Editing a minibinder against the transcriptional regulator LiaR

The target is the transcriptional regulatory protein LiaR from Pseudomonadota, possibly a single domain of it: MSDAPAPDIVIALEIDDPVLADRLATLLGGVAGLRLAVPGEQATAAIVARSKEAGAGGDFELTPRELDVLALLAEGASNKMIAQRLGISVHTAKFHVGSLLDKLDATGRTDAVAHAARRGVINL

The starting design is a minibinder of 66 residues: SLPFRVYPPISSRQVDILEDVFAALRRDAEASDPDDENTIMIRRFLITFKRDIRRLRREAEAREAN

Folding the sequences together gives this model.
Amino acid sequence: MSDAPAPDIVIALEIDDPVLADRLATLLGGVAGLRLAVPGEQATAAIVARSKEAGAGGDFELTPRELDVLALLAEGASNKMIAQRLGISVHTAKFHVGSLLDKLDATGRTDAVAHAARRGVINL
Amino acid sequence: SLPFRVYPPISSRQVDILEDVFAALRRDAEASDPDDENTIMIRRFLITFKRDIRRLRREAEAREAN
């Protein structure tokens, strides 16, 4: 129970679509006791929107094959399991995983899933 | 879809503010083109948001009852 001059709740809008982001920002700006978080600010809650359709307007493009690989990584699949489920060699699976890590600017499997989740490419 | 995430437990006062957010979003969706993709997304969000608000209210009241 805080009665400081700061707002009672800080909400982050993590929305890539500028039209939707502006619409929500305007609506929430009219709510008493609420402030929208600035970039990098710790918030009490967040509204997160997925990136636009693949290849349409995100910071990166993932092919359908890359999305399949990412989903398996999120499930904890090994390169061998990825190969089995996609019907490809383990060598090819390793190549796709490496390519995906490069696109996500990630250092490893767990980091890649976290990056994708933060950007709304997948839901955890 | 529009996931809503809450990081720490929040108070019943903060839940009151979330109910005001819900009302504002609902009014906007009702006044907007129902075939607009963003309006449709907001309407679907409102369904899950209402359930989240109810849960958060119960949790806050339970904590504050002691």
């Amino acid at each position: 129970m805080s009665d400081a001059p700061a707002p009672d709740i800080v909400i982050a809008l993590e929305i890539d679509d500028p039209v939707l982001a502006d619409r929500l920002a305007t609506l929430l700006g009219g709510v008493a006791g609420l402030r929208l978080a600035v970039p990098g600010e710790q918030a009490t809650a967040a509204i997160v929107a997925r990136s636009k359709e693949a290849g349409a307007g995100g910071d990166f493009e993932l092919t359908p094959r890359e999305l399949d690989v990412l989903a398996l990584l999120a499930e904890g699949a090994s390169n061998k399991m990825i190969a089995q489920r996609l019907g490809i060699s383990v060598h090819t699976a390793k190549f796709h995983v490496g390519s995906l890590l490069d696109k996500l600017d990630a250092t490893g499997r767990t980091d890649a899933v976290a990056h994708a989740a933060r950007r709304g490419v997948i839901n955890l | 879809s529009l996931p809503f995430r809450v990081y720490p437990p929040i108070s019943s006062r903060q839940v009151d503010i979330l109910e005001d957010v819900f009302a504002a979003l609902r009014r906007d969706a009702e006044a907007s083109d129902p075939d607009d993709e963003n309006t449709i997304m907001i309407r679907r969000f409102l369904i899950t948001f209402k359930r989240d608000i109810r849960r958060l209210r119960r949790e806050a009241e339970a904590r504050e009852a002691n």

The binder meets the site with a strand and two helices. Its strand pairs, backbone to backbone, with target T44, A46 and V48. Its helices cover a hydrophobic surface that includes target I9, L20, L24, L27, L28 and V31, while binder D28, S32, D36 and T39 surround target R23 with polar groups.

All structures and outcomes here are computed predictions, untested in the laboratory. Each candidate is made from, and compared with, the best design so far, called the reference. Edits always refer to the binder.

1. R5E and D28E alter the strand and first helix. Binder R5 makes a backbone hydrogen bond with target A46, while binder D28 forms a salt bridge with target R23 and touches target L27. The candidate ranks far worse and is dropped. The salt bridge survives, but the binder shifts, losing the bond at position 5 and the packing of its L2 and P3. Disturbed strand pairing is a likely cause, though neither edit can be blamed alone.

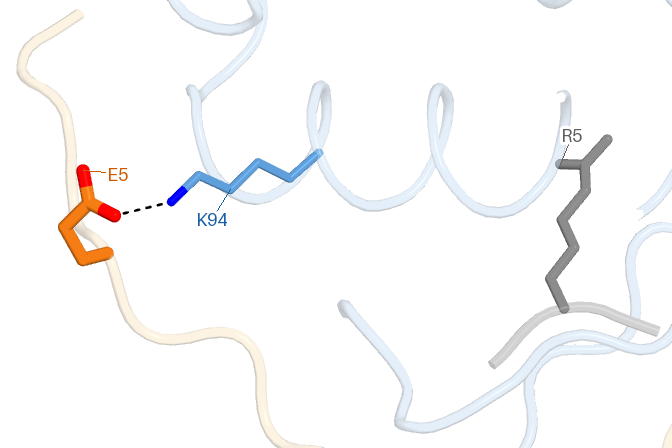
R5E near target K94, with the old binder overlaid on the new pose, the old side chain gray, the new one orange and the target residue blue. Here and below, any dashes link polar atoms that lie close in one sampled model; a bond that most other predictions lack is treated as absent in the text.

2. R5W replaces the arginine paired with target A46, and S32E replaces a loop serine hydrogen-bonded to target R23. The pair is predicted to be tolerated, without gain, so the reference stays. Binder W5 keeps the backbone bond and reaches target F95, while binder E32 simply rests against the arginine. Pairing through the backbone may leave some freedom in the side chain.

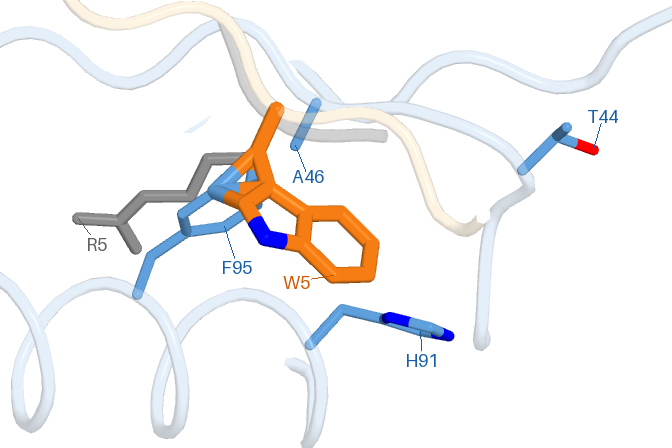
R5W in overlay, with target T44, A46, H91 and F95.

3. T39W changes a threonine in the second helix that hydrogen-bonds to target R23. This edit is predicted to impair binding and is not kept. The tryptophan finds no lasting partner, and binder L2 loses contact with target I47. A small hydroxyl-bearing side chain probably fits beside the arginine better than a bulky ring.

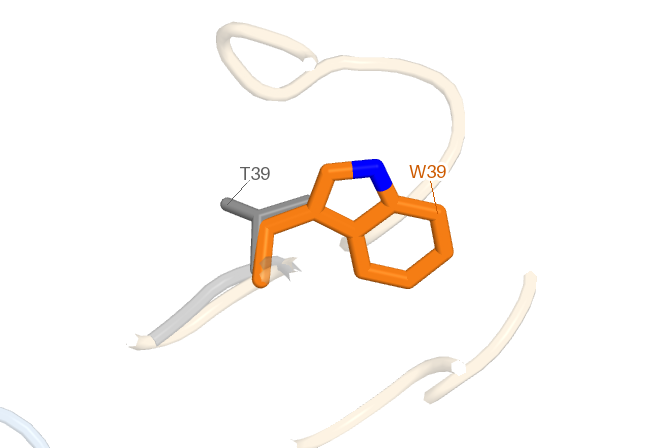
T39W in overlay, with no target residue near enough to draw.

4. R43F replaces an arginine in the second helix that has no stable contact with the target. The edit is predicted to be advantageous, and this candidate becomes the reference. The binder settles differently, yet its F43 has no stable contact either, so direct contacts do not explain the gain.

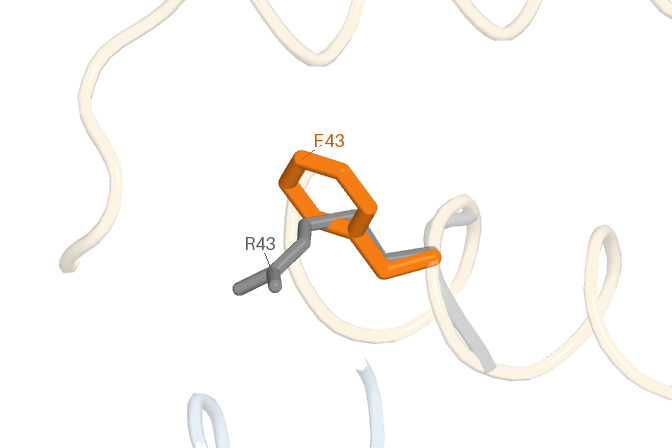
R43F with the old binder superimposed, and no target residue within drawing range.

5. R26K exchanges one positive residue for another in the first helix, where the arginine has no consistent target partner. The ranking is essentially unchanged, and the arginine stays. Binder K26 touches target L124, while binder P34 and F43 reach target R118 and A114, respectively. These added contacts bring no evident benefit.

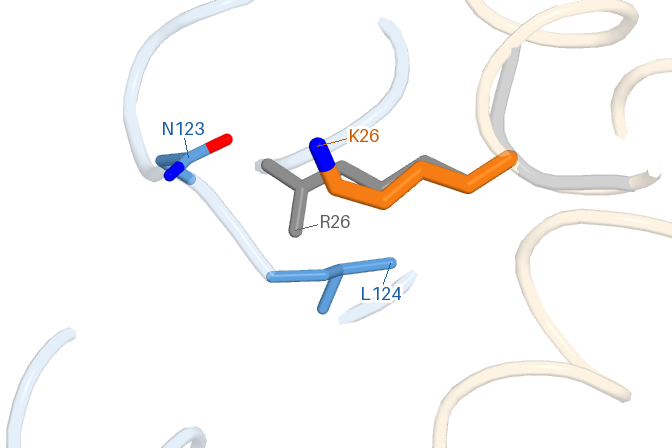
R26K in overlay, beside target N123 and L124.

6. P3E and R51L come together. Binder P3 lies against target V48 and bonds to its backbone; binder R51, in the second helix, has no lasting contact. The pair is expected to enhance affinity, and both edits join R43F in the reference. Binder E3 retains the backbone bond and adds a salt bridge to target R50, while binder L51 only grazes target L73, L101 and L104. Strand packing also rearranges, with binder L2 reaching target L20. Charge pairing, a more strand-friendly residue than proline, or removing a charge near leucines could each contribute.

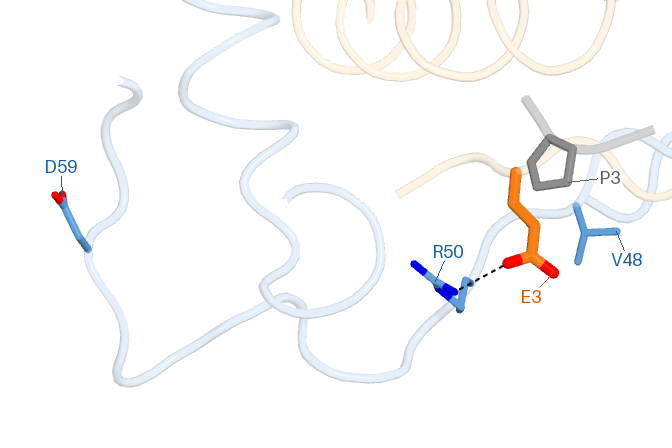
P3E with target V48, R50 and D59.

7. A24V enlarges a first-helix alanine that brushes target L27 and V31, and N38H replaces a second-helix asparagine resting on target L20. Together they are predicted to be harmless but no better, and neither is kept. The valine sits more fully against its neighbors, and the histidine hydrogen-bonds to target D17 while touching target V19 and L20. The contacts do not explain the lack of gain.

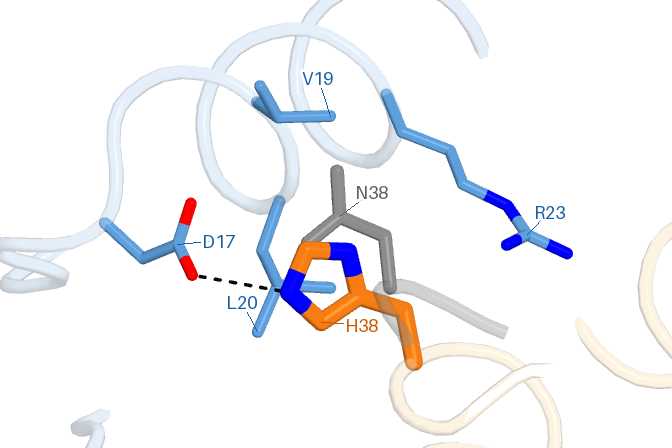
N38H in the candidate also carrying A24V, with target D17, V19, L20 and R23.

8. N38H now appears alone, again replacing the asparagine on target L20. It ranks level with the reference, which stands. The histidine makes the same contacts with target D17, V19 and L20. Its hydrogen bond may only repay the cost of taking polar groups out of water. Comparison with candidate 7 suggests that A24V is also close to neutral.

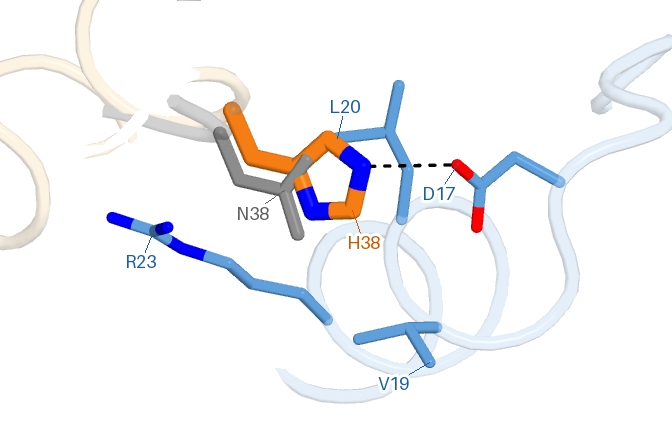
N38H alone, with target D17, V19, L20 and R23.

9. D28E lengthens the aspartate that contacts target R23 and L27, while R54E reverses a charge lightly touching target L73 and G76. The combination is predicted to be damaging and is discarded. Binder E28 keeps the salt bridge, but the pose moves: binder T39 loses its bond to target R23, and binder I42 leaves target R23 and L24. As in candidate 1, the longer acid may disturb this cluster, though its companion edit could also be responsible.

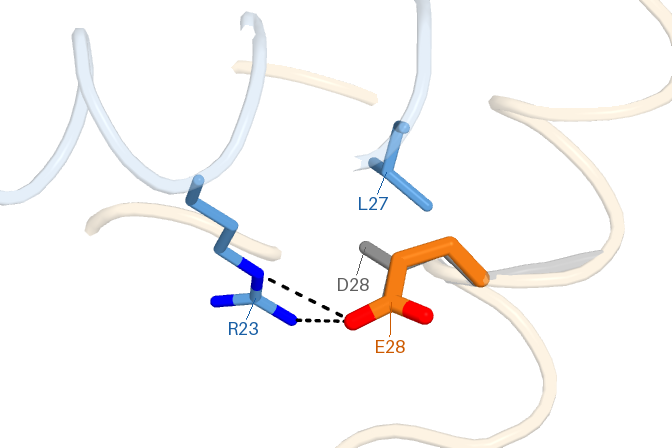
D28E in overlay, with target R23 and L27.

10. I40W and L51F put aromatic rings on the second helix. In the reference, binder I40 leans on target R118, and binder L51 skims target L73, L101 and L104. The predicted effect is neutral, and the reference is retained. Neither ring finds a steady partner, which suggests that the original contacts at these positions contribute little.

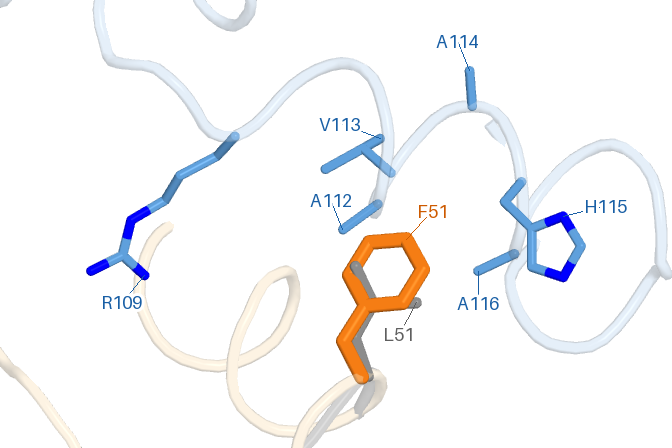
L51F in overlay, with target R109 and the stretch from A112 to A116.

11. F4Y adds a hydroxyl to the strand phenylalanine that lies against target A45. The candidate ranks worse and is set aside. The tyrosine makes only glancing contact with target A46 and I47, and binder L25 loses target L27, although some contacts form elsewhere. The polar hydroxyl is probably hard to accommodate in this nonpolar setting.

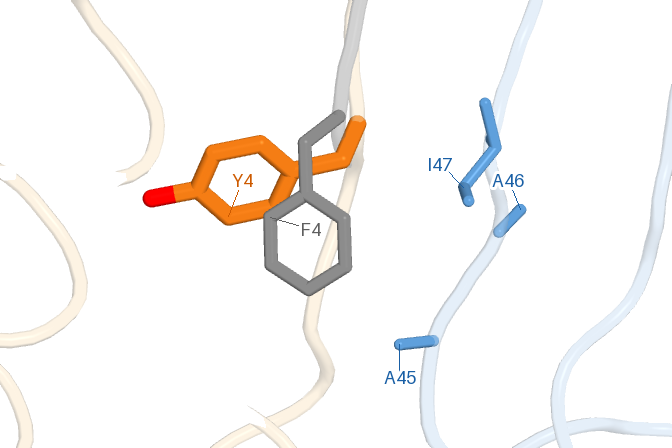
F4Y beside target A45, A46 and I47.

12. I47R puts a charge in place of binder I47, a second-helix residue nestled against target V113 and L124. The edit is expected to reduce affinity, so the isoleucine stays. The arginine holds no stable contact, and the binder changes position. Loss of hydrophobic packing at this patch is the likely reason.

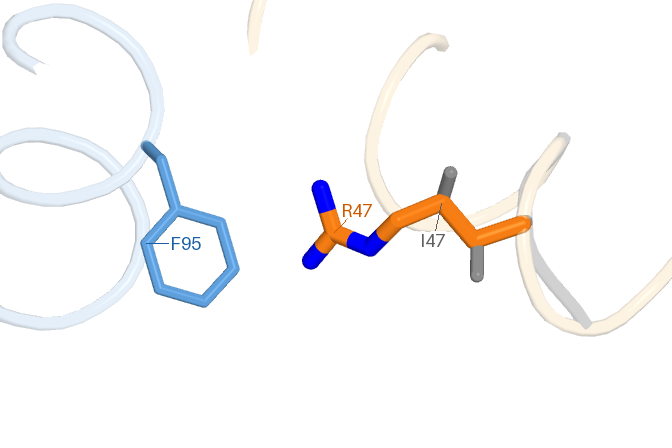
I47R in overlay, with target F95.

13. P34E changes a loop proline just in reach of target R118, and I47K replaces the isoleucine on target V113 and L124. This pair is predicted to be harmful and is not carried forward. The pose shifts, and neither new side chain engages the target. The lysine's effect is not isolated, but the result fits a need for a nonpolar residue at binder position 47.

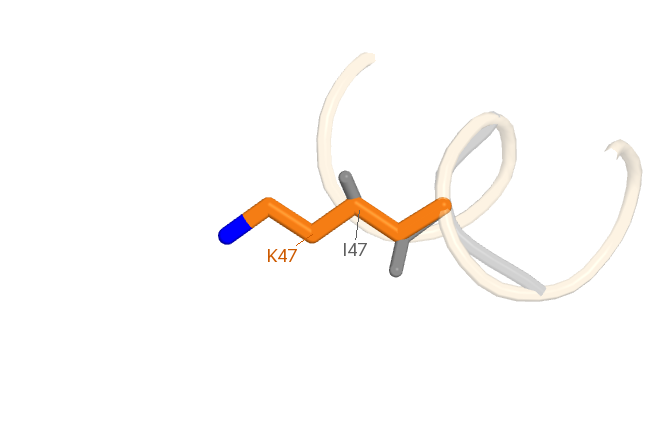
I47K in overlay, with no target residue close enough to show.

14. E3K reverses the charge of the glutamate that pairs with the backbone of target V48 and forms a salt bridge with target R50. The reversal is predicted to be tolerated, with no advantage, and the glutamate remains. The backbone bond persists while the salt bridge disappears, and binder R5 gains one with target E14. Either that compensates, or the original bridge matters little, which cautions against crediting it for candidate 6.

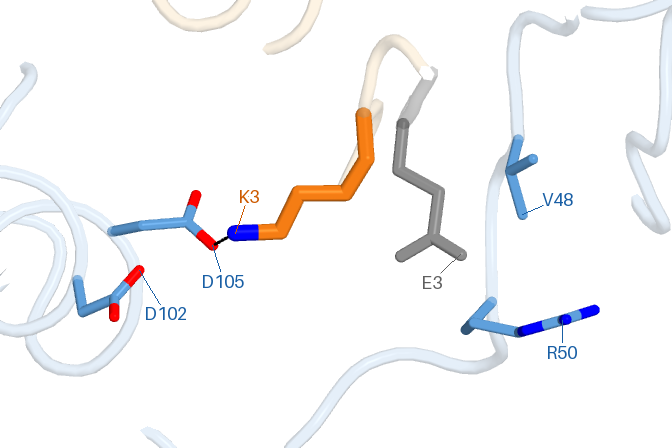
E3K with target V48, R50, D102 and D105.

15. F4V shrinks the phenylalanine on target A45, and D28Y replaces the acid that pairs with target R23 and touches target L27. The edits are predicted to impair binding, and both are dropped. The valine makes only faint contact with target A45 and A46. The tyrosine lies against target R23 and L27 without a salt bridge, and binder S32 and D36 also lose their bonds to that arginine. Poorer strand packing, a disrupted polar cluster or both could account for the result.

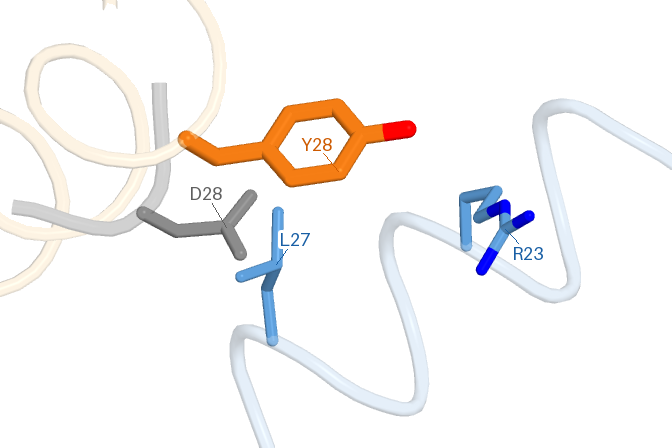
D28Y with target R23 and L27.

16. I17G removes a first-helix side chain that fits against target I9, G33 and L34. The candidate ranks worse, leaving the reference in place. Glycine scarcely reaches target V31, and binder V21 and L25 lose target V31 and L27, respectively. The edit probably leaves a gap in the hydrophobic face, and glycine's flexibility may also loosen the helix.

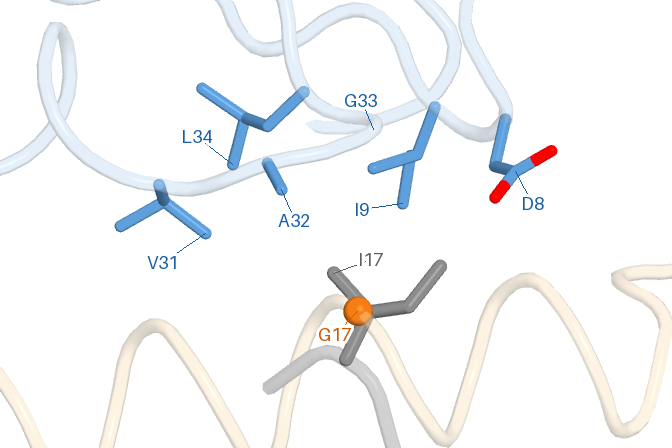
I17G with target D8, I9 and the stretch from V31 to L34.

17. N38F puts a nonpolar ring in place of the asparagine on target L20. Predicted binding is about the same, and the edit is not adopted. The ring spreads over target L20, R23, L24 and L27, but binder D28 and S32 lose their polar bonds to target R23. The new packing and the lost bonds may offset each other.

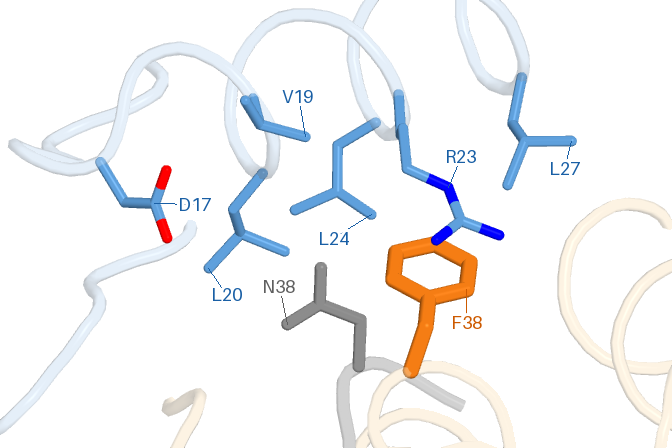
N38F among target D17, V19, L20, R23, L24 and L27.

18. R26V and I47E alter both helices. In the current reference, binder R26 touches target L124 and hydrogen-bonds to its backbone, while binder I47 contacts target V113 and L124. The pair is predicted to be damaging and is rejected. Both positions lose their contacts as the binder moves. R26V may contribute, but every candidate with a charge at binder position 47, of either sign, fares worse, which points to lost hydrophobic contact.

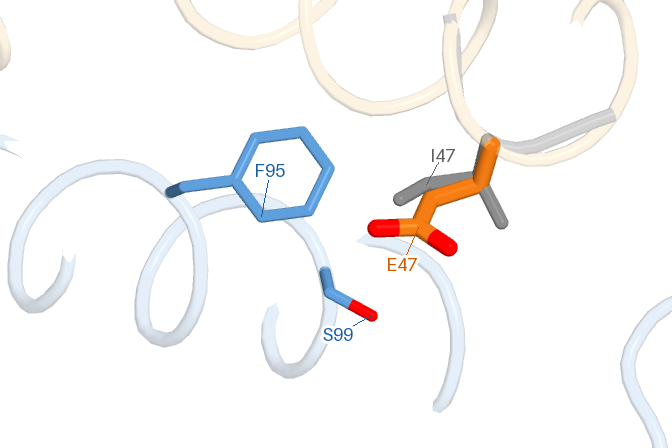
I47E in overlay, with target F95 and S99.

19. R5M removes the charge from the strand residue paired with target A46. The edit is predicted to be harmless but offers no gain, so the reference holds. Methionine preserves the backbone bond, as tryptophan does in candidate 2, whereas the bond is lost in candidate 1. Keeping the pairing seems to matter more than keeping the arginine.

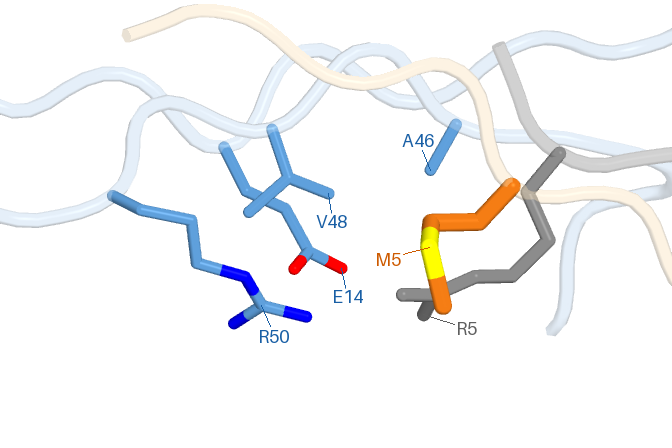
R5M with target E14, A46, V48 and R50.

The best design overall is candidate 6, which carries P3E, R43F and R51L. It ranks better than the start, and its interface is predicted with confidence. In its modelled complex, binder F43 rests against target R118, and binder R44 forms a salt bridge with target D111.

Its sequence is: SLEFRVYPPISSRQVDILEDVFAALRRDAEASDPDDENTIMIFRFLITFKLDIRRLRREAEAREAN

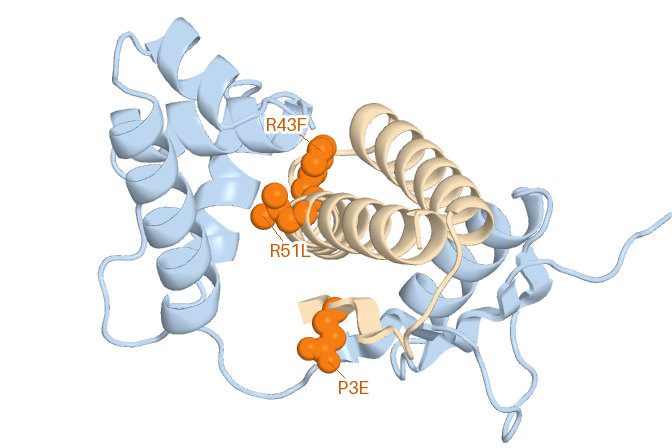
The final complex, with the target pale blue, the binder pale orange and the side chains from P3E, R43F and R51L as orange spheres.

For this target, the predictions favor a binder strand whose positions 1, 3, 5 and 7 pair with the backbone of target R50, V48, A46 and T44. Side chains at binder positions 3 and 5 can vary while that pairing holds, but position 4 does best with phenylalanine among the residues tried. On the helices, the predictions favor a hydrophobic face, with binder I17 against target I9 and L34, flanked by binder L18 and V21, and binder I47 against target V113 and L124. Nonpolar residues at binder positions 43 and 51 accompany the gains, though only R43F is shown to help alone.

Around target R23, the predictions favor keeping short polar side chains, especially binder T39 and probably D28. They argue against a bulky ring at binder position 39, tyrosine at 4, glycine at 17 and a charge at 47. Extra contacts at binder positions 24 and 38 bring no predicted gain, so preserving the strand pairing, the hydrophobic packing and the polar cluster comes first.